A nanobody against a GST C-terminal domain-containing protein from fig, edit by edit

The target is a GST C-terminal domain-containing protein from the fig, Ficus carica, and the sequence used here may be only one domain of it. Glutathione S-transferases are best known as detoxifying enzymes.

Target sequence: MFWIQCVPALWKASWSKLDERGKAVEEAIELLKFMEDELKDKFFGGETVGLVDIAGNFIAHWFPALQEFMGLEILTEEKFPKICQWSRDFVNHSVVKETLPPRGKLIAFFRTCLENGTSSTY

The site has two parts. One is a helical face with greasy residues (L18, V25, I29) beside charged ones (R21, E26). The other is a stretch around E68 to I74, where a helix end runs into a loop and backbone groups are open to hydrogen bonding. The binder is a nanobody, a single antibody domain that makes contact mainly through three loops, CDR1, CDR2 and CDR3. Its residues are numbered sequentially along the chain. Every structure and binding outcome described here was computed; none was measured in a laboratory.

Starting binder: QVQLVESGGGLVQAGGSLRLSCTASGYSIRNSTLAWYRQAPGKERELVAAIYGEYRTEYADSVKGRFTISRDNTKNTVSLQMDSLKPEDTAVYYCNAYPLNSRYLRLENFWGQGTQVTVSS

Predicted starting complex, target first:
Amino acid sequence: MFWIQCVPALWKASWSKLDERGKAVEEAIELLKFMEDELKDKFFGGETVGLVDIAGNFIAHWFPALQEFMGLEILTEEKFPKICQWSRDFVNHSVVKETLPPRGKLIAFFRTCLENGTSSTY
Amino acid sequence: QVQLVESGGGLVQAGGSLRLSCTASGYSIRNSTLAWYRQAPGKERELVAAIYGEYRTEYADSVKGRFTISRDNTKNTVSLQMDSLKPEDTAVYYCNAYPLNSRYLRLENFWGQGTQVTVSS
């Protein structure tokens, strides 16, 4: 619920210009702290993957690759152990894992976003 | 403590080359962002090149094709190879890192002392 705002905040932090990153990262971290505190069970839906967990797909699978691509270390085990454990449980869930693009495709997609972003005036 | 130590600046004739180096300590450059900025007299500091972790680089339009940023994780060093130098490249060049401080959970900005590059006609 409240932590769903993490998605746009992490996206903004990832794509901000270098001299604007600081504020964007701090905003994303504050939202991640709330997500960390709200995660009580294996999944947000309890013992099974629910709709709230699926909405977190970006955080669990895409953002770990995106932060590496952008040279950021926001989401780490040291800082957010519950979110990181949730991410592993989510991406390894038998139904979920069959639908996830491999890391190489994620990196290629992010590279394409950069190229289109540089052309966004069109 | 994060420290950035720059080297390689100097005087060179137009068309020549220089290689700048920035060695980081107290901070691993692996999977991190480092950048070179420059500031000419009377001008604002501008981004020259950045290296984002293992995957990408970025260059100012004015240096594309002439400058190459690279990294050596073994030496914890980021380099800027500057070829086909022009007088307008004359500036103080600064290495920059903006790591996340894990104690305060915010980005902290670190700069080297700067190295002068002077390109004569």
């Amino acid at each position: 619920m409240f932590w769903i705002q993490c998605v746009p905040a992490l996206w903004k932090a990832s794509w901000s210009k270098l001299d604007e990153r600081g504020k964007a990262v701090e905003e994303a971290i504050e939202l991640l702290k709330f997500m960390e505190d709200e995660l009580k069970d294996k999944f947000f839906g309890g013992e099974t993957v629910g709709l709230v967990d699926i909405a977190g797909n970006f955080i669990a699978h895409w953002f770990p690759a995106l932060q590496e691509f952008m040279g950021l270390e926001i989401l780490t085990e040291e800082k957010f152990p519950k979110i990181c454990q949730w991410s592993r449980d989510f991406v390894n869930h038998s139904v979920v894992k069959e639908t996830l693009p491999p890391r190489g495709k994620l990196i290629a997609f992010f590279r394409t976003c950069l190229e289109n972003g540089t052309s966004s005036t069109y | 403590q994060v420290q950035l130590v720059e080297s390689g600046g100097g005087l060179v004739q137009a068309g020549g080359s220089l290689r700048l180096s920035c060695t980081a300590s107290g901070y691993s450059i692996r999977n991190s962002t480092l950048a070179w900025y420059r500031q000419a007299p009377g001008k604002e500091r501008e981004l020259v090149a950045a290296i984002y972790g293992e995957y990408r680089t970025e260059y100012a339009d004015s240096v594309k094709g002439r400058f190459t940023i690279s990294r050596d994780n073994t030496k914890n060093t980021v380099s800027l190879q500057m070829d086909s130098l022009k007088p307008e490249d004359t500036a103080v060049y600064y290495c920059n890192a903006y790591p996340l401080n894990s104690r305060y959970l915010r980005l902290e900005n670190f700069w080297g002392q700067g190295t002068q590059v002077t390109v004569s006609s």

The first step joined two edits, Y52D in CDR2 and N101T in CDR3. Y52 lay against the target's L18, R21 and M70, while N101 had no steady partner. Given Y52D and N101T, the model would expect binding that is greatly diminished, so the starting design remained the current lead. No reliable pose came back for the pair. Losing the broad aromatic ring of Y52 may have contributed, but the two edits cannot be separated here.

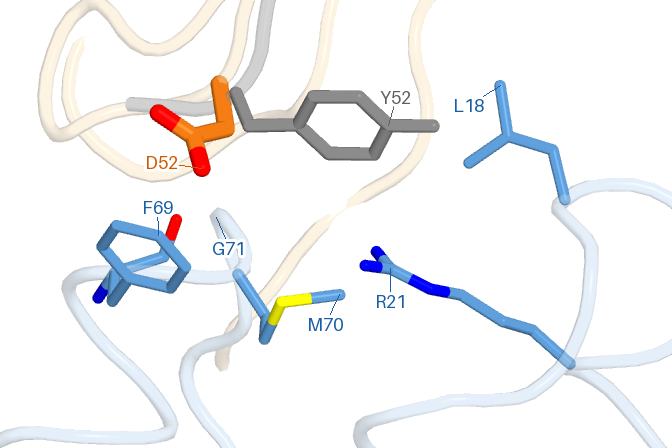
Y52D, with the old side chain in gray, the new one in orange and the target's L18, R21, F69, M70 and G71 in blue. Each close-up shows one of several predicted models, with close polar atoms joined by dashes; the text follows the consensus of the predictions, so the two can differ.

The second step made N101T alone, again replacing a residue with no steady contact. The N101T variant was predicted to lose affinity for the target, and the lead stood. The model could not place the variant with confidence, and the old contacts do not explain the loss.

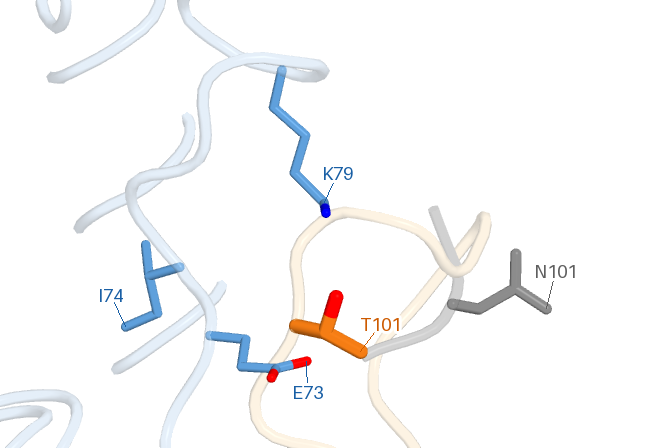
N101T in CDR3, with the target's E73, I74 and K79.

The third step paired A35F, at the inner edge of CDR1, with R56M in CDR2. A35 only grazed the target's L18, whereas R56 lay along F69, M70 and L114. The binder bearing A35F and R56M was predicted to engage the target far less tightly than the lead, which was kept. No trustworthy interface emerged. The bulk of phenylalanine in place of a tiny alanine, or the loss of arginine's charge, could be responsible.

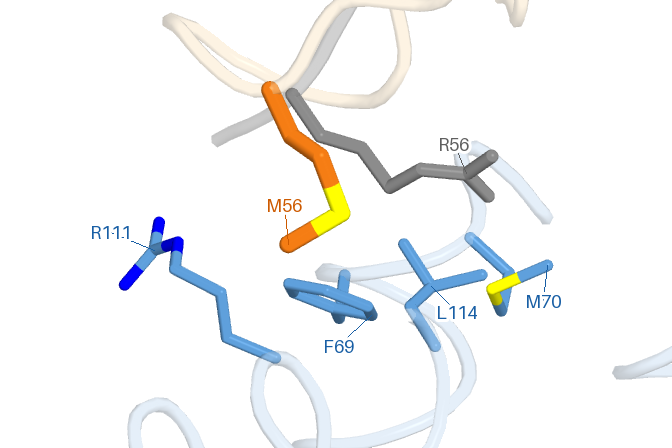
R56M in CDR2, with the target's F69, M70, R111 and L114.

The fourth step combined T33V in CDR1 with L100I in CDR3. T33 rested on the target's L18, and its side chain hydrogen-bonded to R21 and to the backbone of M70 and G71. L100 made only light contact with V25, I29, E73 and I74. With T33V and L100I, the binder appeared in the model to bind the target much less tightly, and the lead was unchanged. The new pose was too uncertain to read. Valine cannot make threonine's side-chain hydrogen bonds, which is a plausible part of the cost.

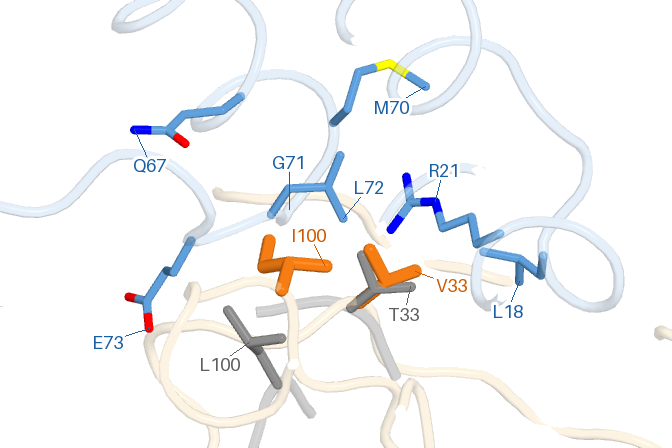
T33V and L100I, with the target's L18, R21, Q67, M70, G71, L72 and E73.

The fifth step was E54G in CDR2, where E54 had no steady contact with the target. If E54G is made, binding to the target is likely, by the model's estimate, to be much poorer. The lead stayed as it was. The variant had no dependable pose, and the contacts offer no explanation.

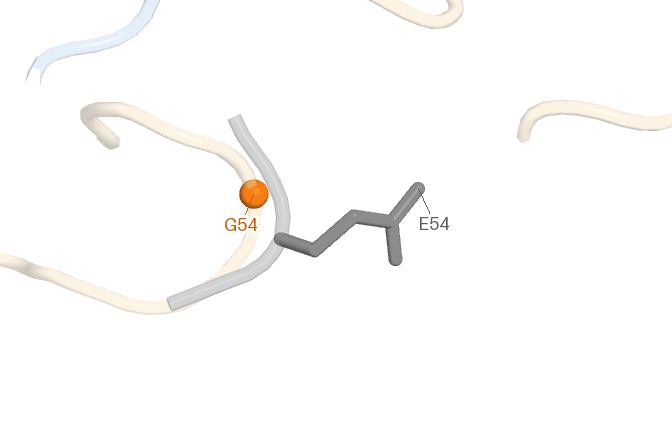
E54G in CDR2, with no target residue close enough to be drawn.

The sixth step joined Y52K in CDR2 with L107N in CDR3. Y52 still covered the target's L18, R21 and M70, and L107 sat against R21, G22 and V25. Given Y52K and L107N, the model would expect binding that is severely diminished, so the edits were dropped. Its placement of the variant could not be trusted. Lysine would bring positive charge toward the positive R21, and asparagine would put a polar group where a greasy one had been; either could hurt.

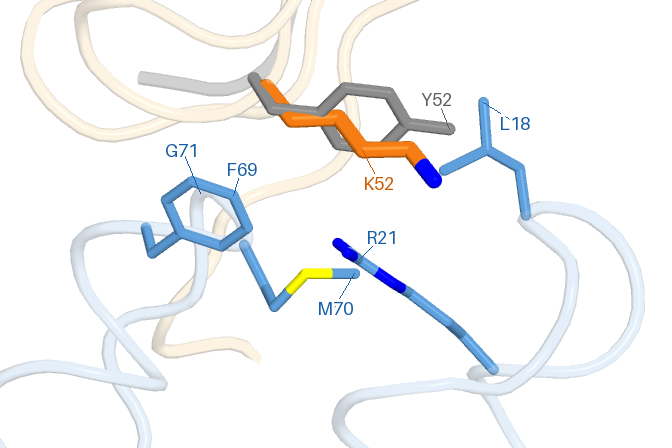
Y52K in CDR2, with the target's L18, R21, F69, M70 and G71.

The seventh step paired T33I in CDR1 with Y52D in CDR2. The old T33 offered its contact with L18 and its hydrogen bonds, and the old Y52 its aromatic packing. The T33I and Y52D variant was predicted to gain affinity for the target, and it became the current lead. I33 now packed on the target's L18, while D52 touched L18 and formed a salt bridge with R21. The whole pose shifted: Y55 let go of E68, F69 and I107, while L47, A50 and E54 gained contacts with D19, L18 and G71 respectively. Opposite charges at D52 and R21 offer a likely reason, though the edits came together.

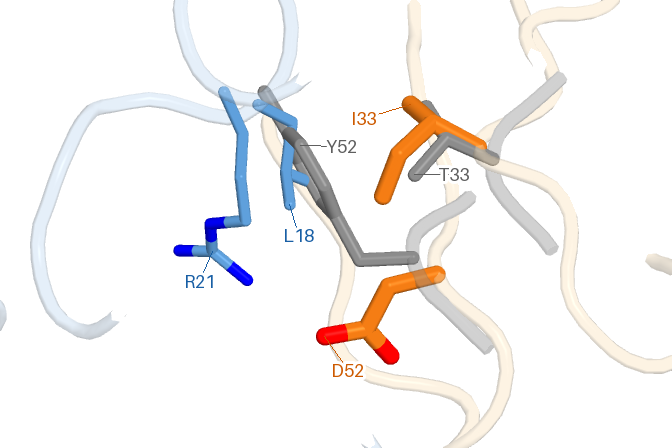
T33I and Y52D, with the target's L18 and R21.

The eighth step changed two CDR3 residues, Y98S and L105T. In this lead Y98 packed on the target's G22, and L105 on I29, K33 and K79. The binder bearing Y98S and L105T was predicted to engage the target far less tightly than the lead, which was retained. The interface could not be modelled with confidence. Both replacements are smaller and give up nonpolar surface, which may be why.

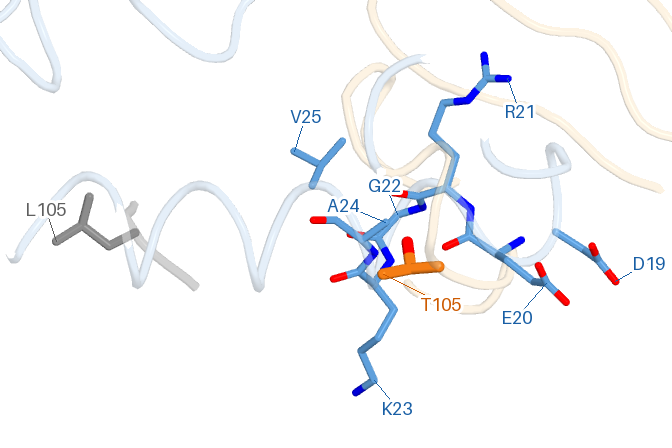
L105T in CDR3, with the target's D19, E20, R21, G22, K23, A24 and V25.

The ninth step returned to E54G, now in a lead where E54 rested on the target's G71. With E54G, the binder appeared in the model to bind the target much less tightly, and E54 was kept. The prediction settled on no clear pose. Glycine has no side chain to replace that contact, though so small a loss hardly accounts for the whole effect.

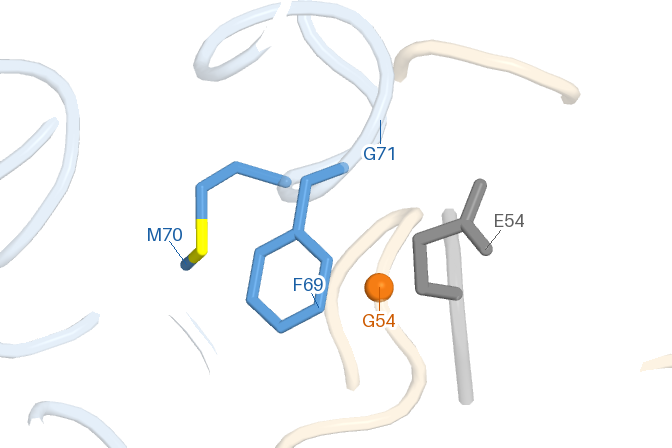
E54G in CDR2, with the target's F69, M70 and G71.

The tenth step was E58M, at the end of CDR2. E58 packed on the target's K17 and L18, and its side chain hydrogen-bonded to the backbone of L18, although its negative charge also sat near D19. If E58M is made, binding to the target is likely, on this prediction, to be much poorer. The lead held. No firm pose was found; methionine cannot supply that side-chain hydrogen bond, which may explain some of the loss.

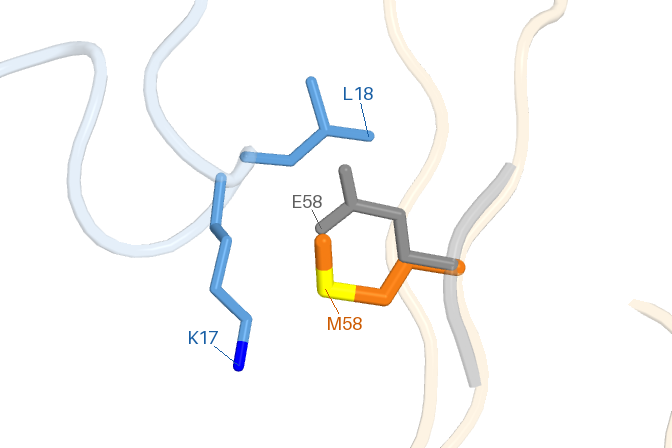
E58M in CDR2, with the target's K17 and L18.

The eleventh step made E54G and N101T together. E54 packed on the target's G71, and N101 now packed on E73. Given E54G and N101T, the model would expect binding that is improved, and the pair was carried forward. G54 formed a backbone-to-backbone hydrogen bond with M70. T101 packed on E73 and hydrogen-bonded through its side chain to both the side chain and the backbone of that residue. The pose moved again, with N31 reaching G71 and E73 and I33 reaching R21, while R56 lost a hydrogen bond to the backbone of F69. E54G alone had failed in the previous lead, so the gain depended on N101T being present, perhaps through the new polar contacts with E73.

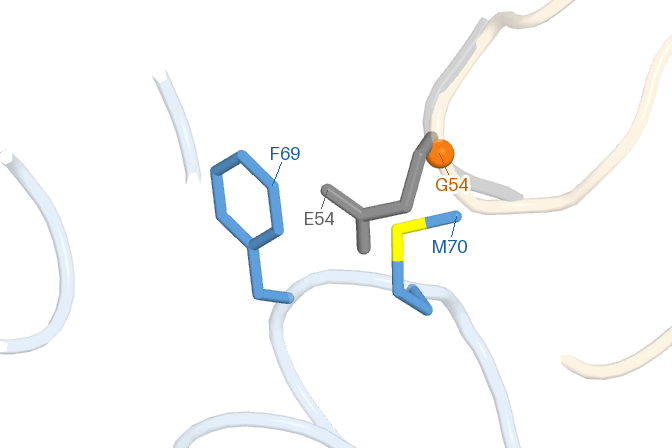
E54G in CDR2, with the target's F69 and M70.

The twelfth step paired D52N in CDR2 with S102Q in CDR3. D52 held its salt bridge with the target's R21. S102 packed on I29 and I74, shared a backbone-to-backbone hydrogen bond with E73, and used its side chain to hydrogen-bond to the backbone of E73 and I74. The D52N and S102Q variant was predicted to lose a great deal of affinity for the target, so the lead remained. It had no credible pose. Asparagine has no charge with which to keep the salt bridge, and glutamine is much larger than serine.

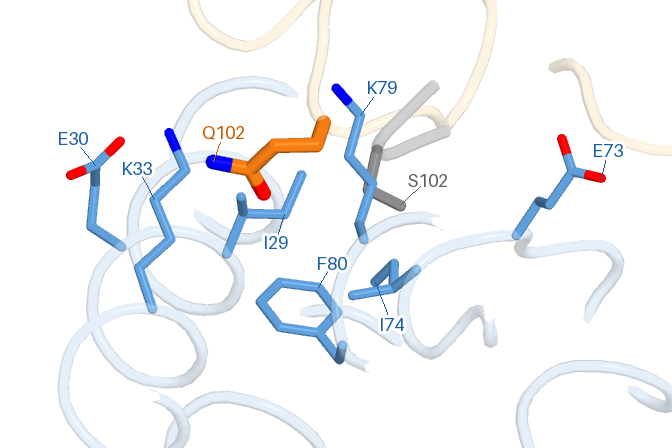
S102Q in CDR3, with the target's I29, E30, K33, E73, I74, K79 and F80.

The thirteenth step joined S32A in CDR1 with G54F in CDR2. S32 just reached the target's G71, and G54 had its backbone hydrogen bond with M70. The binder bearing S32A and G54F was predicted to engage the target far less tightly than the lead, which did not change. The model gave no pose worth interpreting. A large aromatic side chain may not fit where glycine had none.

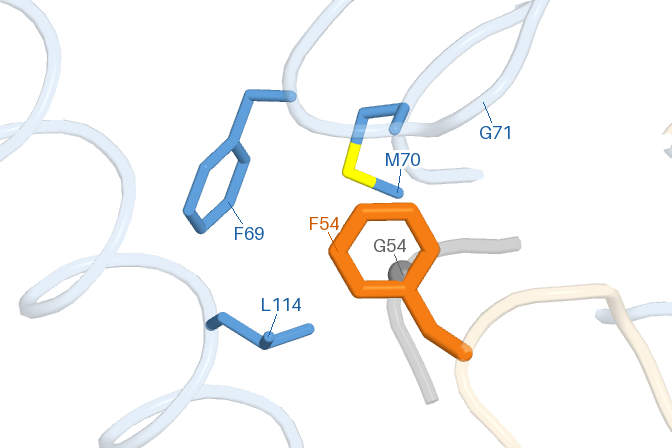
G54F in CDR2, with the target's F69, M70, G71 and L114.

The fourteenth step combined I33V in CDR1 with T101N in CDR3, the latter restoring the original residue. I33 packed on the target's L18 and R21, and T101 held its contacts with E73. With I33V and T101N, the binder appeared in the model to bind the target much less tightly, and both edits were set aside. Its pose was unresolved. Valine is slightly smaller than isoleucine and would cover less greasy surface, but the share of each edit is unknown.

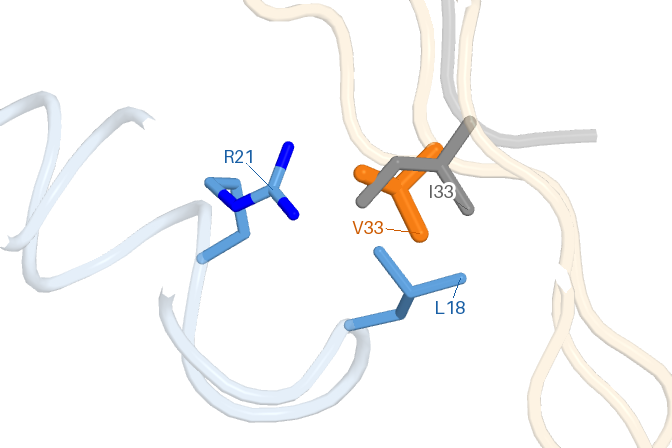
I33V in CDR1, with the target's L18 and R21.

The fifteenth step paired G53V in CDR2 with S102T in CDR3. G53 skimmed the target's F69, M70 and G71, while S102 kept its packing and its hydrogen bonds with E73 and I74. If G53V and S102T are made, binding to the target is likely, as computed, to be much poorer. The lead was left alone. Again the variant could not be placed securely. Both edits add bulk at close quarters, a possible cause.

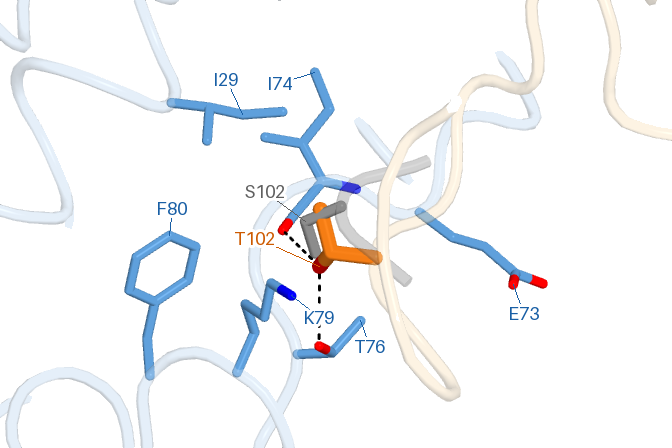
S102T in CDR3, with the target's I29, E73, I74, T76, K79 and F80.

The sixteenth step was N109H, late in CDR3, where N109 had no steady contact with the target. Given N109H, the model would expect binding that is improved, and the edit entered the current lead. H109 had no steady contact either, so the interface does not explain the gain.

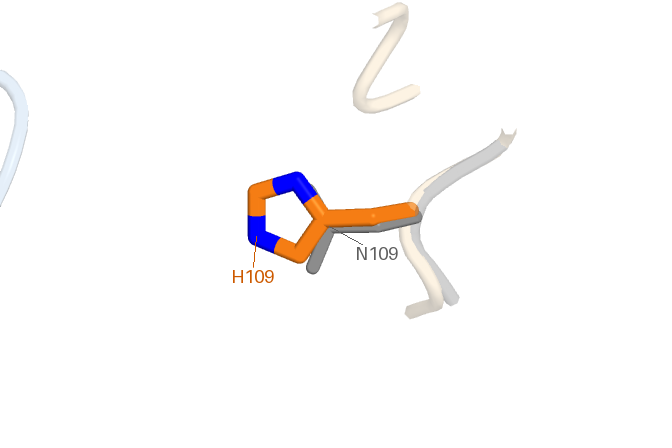
N109H in CDR3, with no target residue close enough to be drawn.

The seventeenth step was R30K in CDR1. The side chain of R30 hydrogen-bonded to the backbone of the target's E68. The R30K variant was predicted to keep about the affinity of the lead, which was not replaced. K30 lost that hydrogen bond and only brushed G71, which suggests that the bond counted for little.

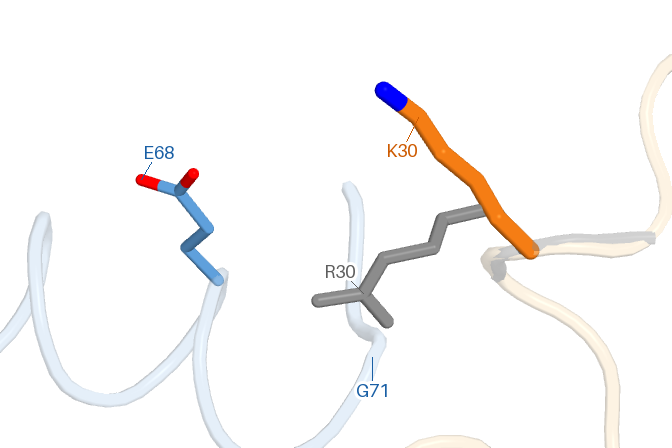
R30K in CDR1, with the target's E68 and G71.

The eighteenth step joined N31M in CDR1 with E58W in CDR2. N31 packed on the target's G71, L72 and E73, and E58 on L18 alone. The binder bearing N31M and E58W was predicted to engage the target about as tightly as the lead, which again stayed in place. M31 kept L72 and E73 but left G71, while W58 kept L18 and added packing and a hydrogen bond with Y122. Any gain from Y122 may have been offset elsewhere.

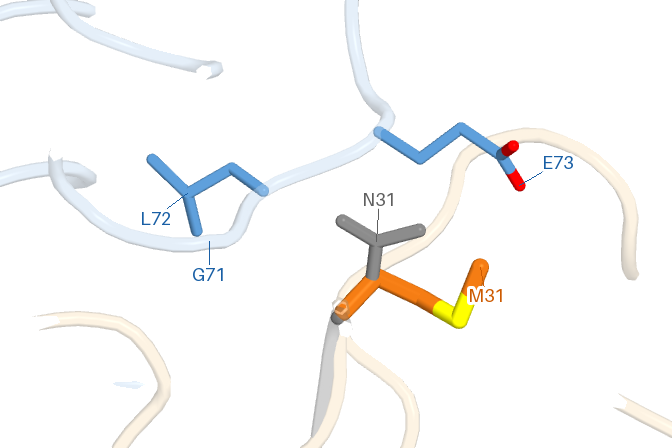
N31M in CDR1, with the target's G71, L72 and E73.

The best design overall was therefore the lead from the sixteenth step, carrying T33I, Y52D, E54G, N101T and N109H. It was predicted to bind far better than the starting design.

Final binder: QVQLVESGGGLVQAGGSLRLSCTASGYSIRNSILAWYRQAPGKERELVAAIDGGYRTEYADSVKGRFTISRDNTKNTVSLQMDSLKPEDTAVYYCNAYPLTSRYLRLEHFWGQGTQVTVSS

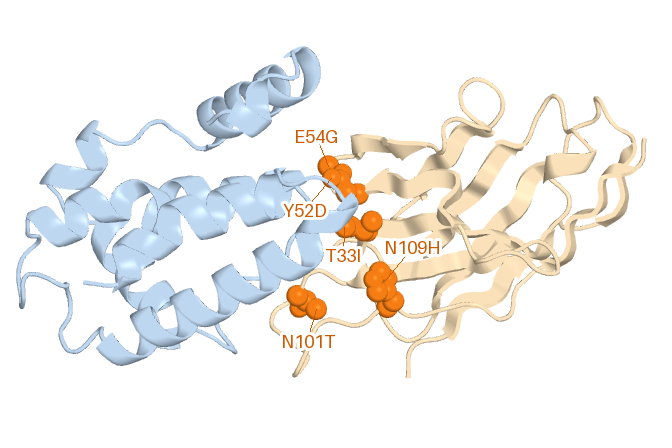
The whole final complex, with the target in pale blue, the binder in pale orange and the side chains that differ from the start as orange spheres.

For this target, the predictions favor a binder that meets the helical face with grease and one well-placed negative charge. Position 33 did best with isoleucine against L18 and R21; valine was in a losing pair both times. Position 52 suits aspartate facing R21, but in the right company: it won beside T33I and failed beside N101T. Lysine and asparagine there were each in losing pairs. In CDR3, Y98, L105 and L107 are best left as they are, since the pairs that made them smaller or more polar all fared far worse.

Around E73, the predictions favor small, polar side chains: threonine at 101 and serine at 102, where glutamine and threonine each appeared in a losing pair. Glycine at 54 paid off only together with T101, so these two positions should be judged as a pair. R56, whose side chain in the final design hydrogen-bonds to the backbone of W15 and S16, is also worth keeping, though its only test came alongside A35F. Positions 30, 31 and 58 looked more tolerant in the final design, even though E58M had failed in an earlier one. The things to avoid are added bulk at 53 and 54, positive charge near R21, and the assumption that an edit will behave the same way after the pose has moved. N109H is worth keeping on the strength of its prediction, with its cause left open.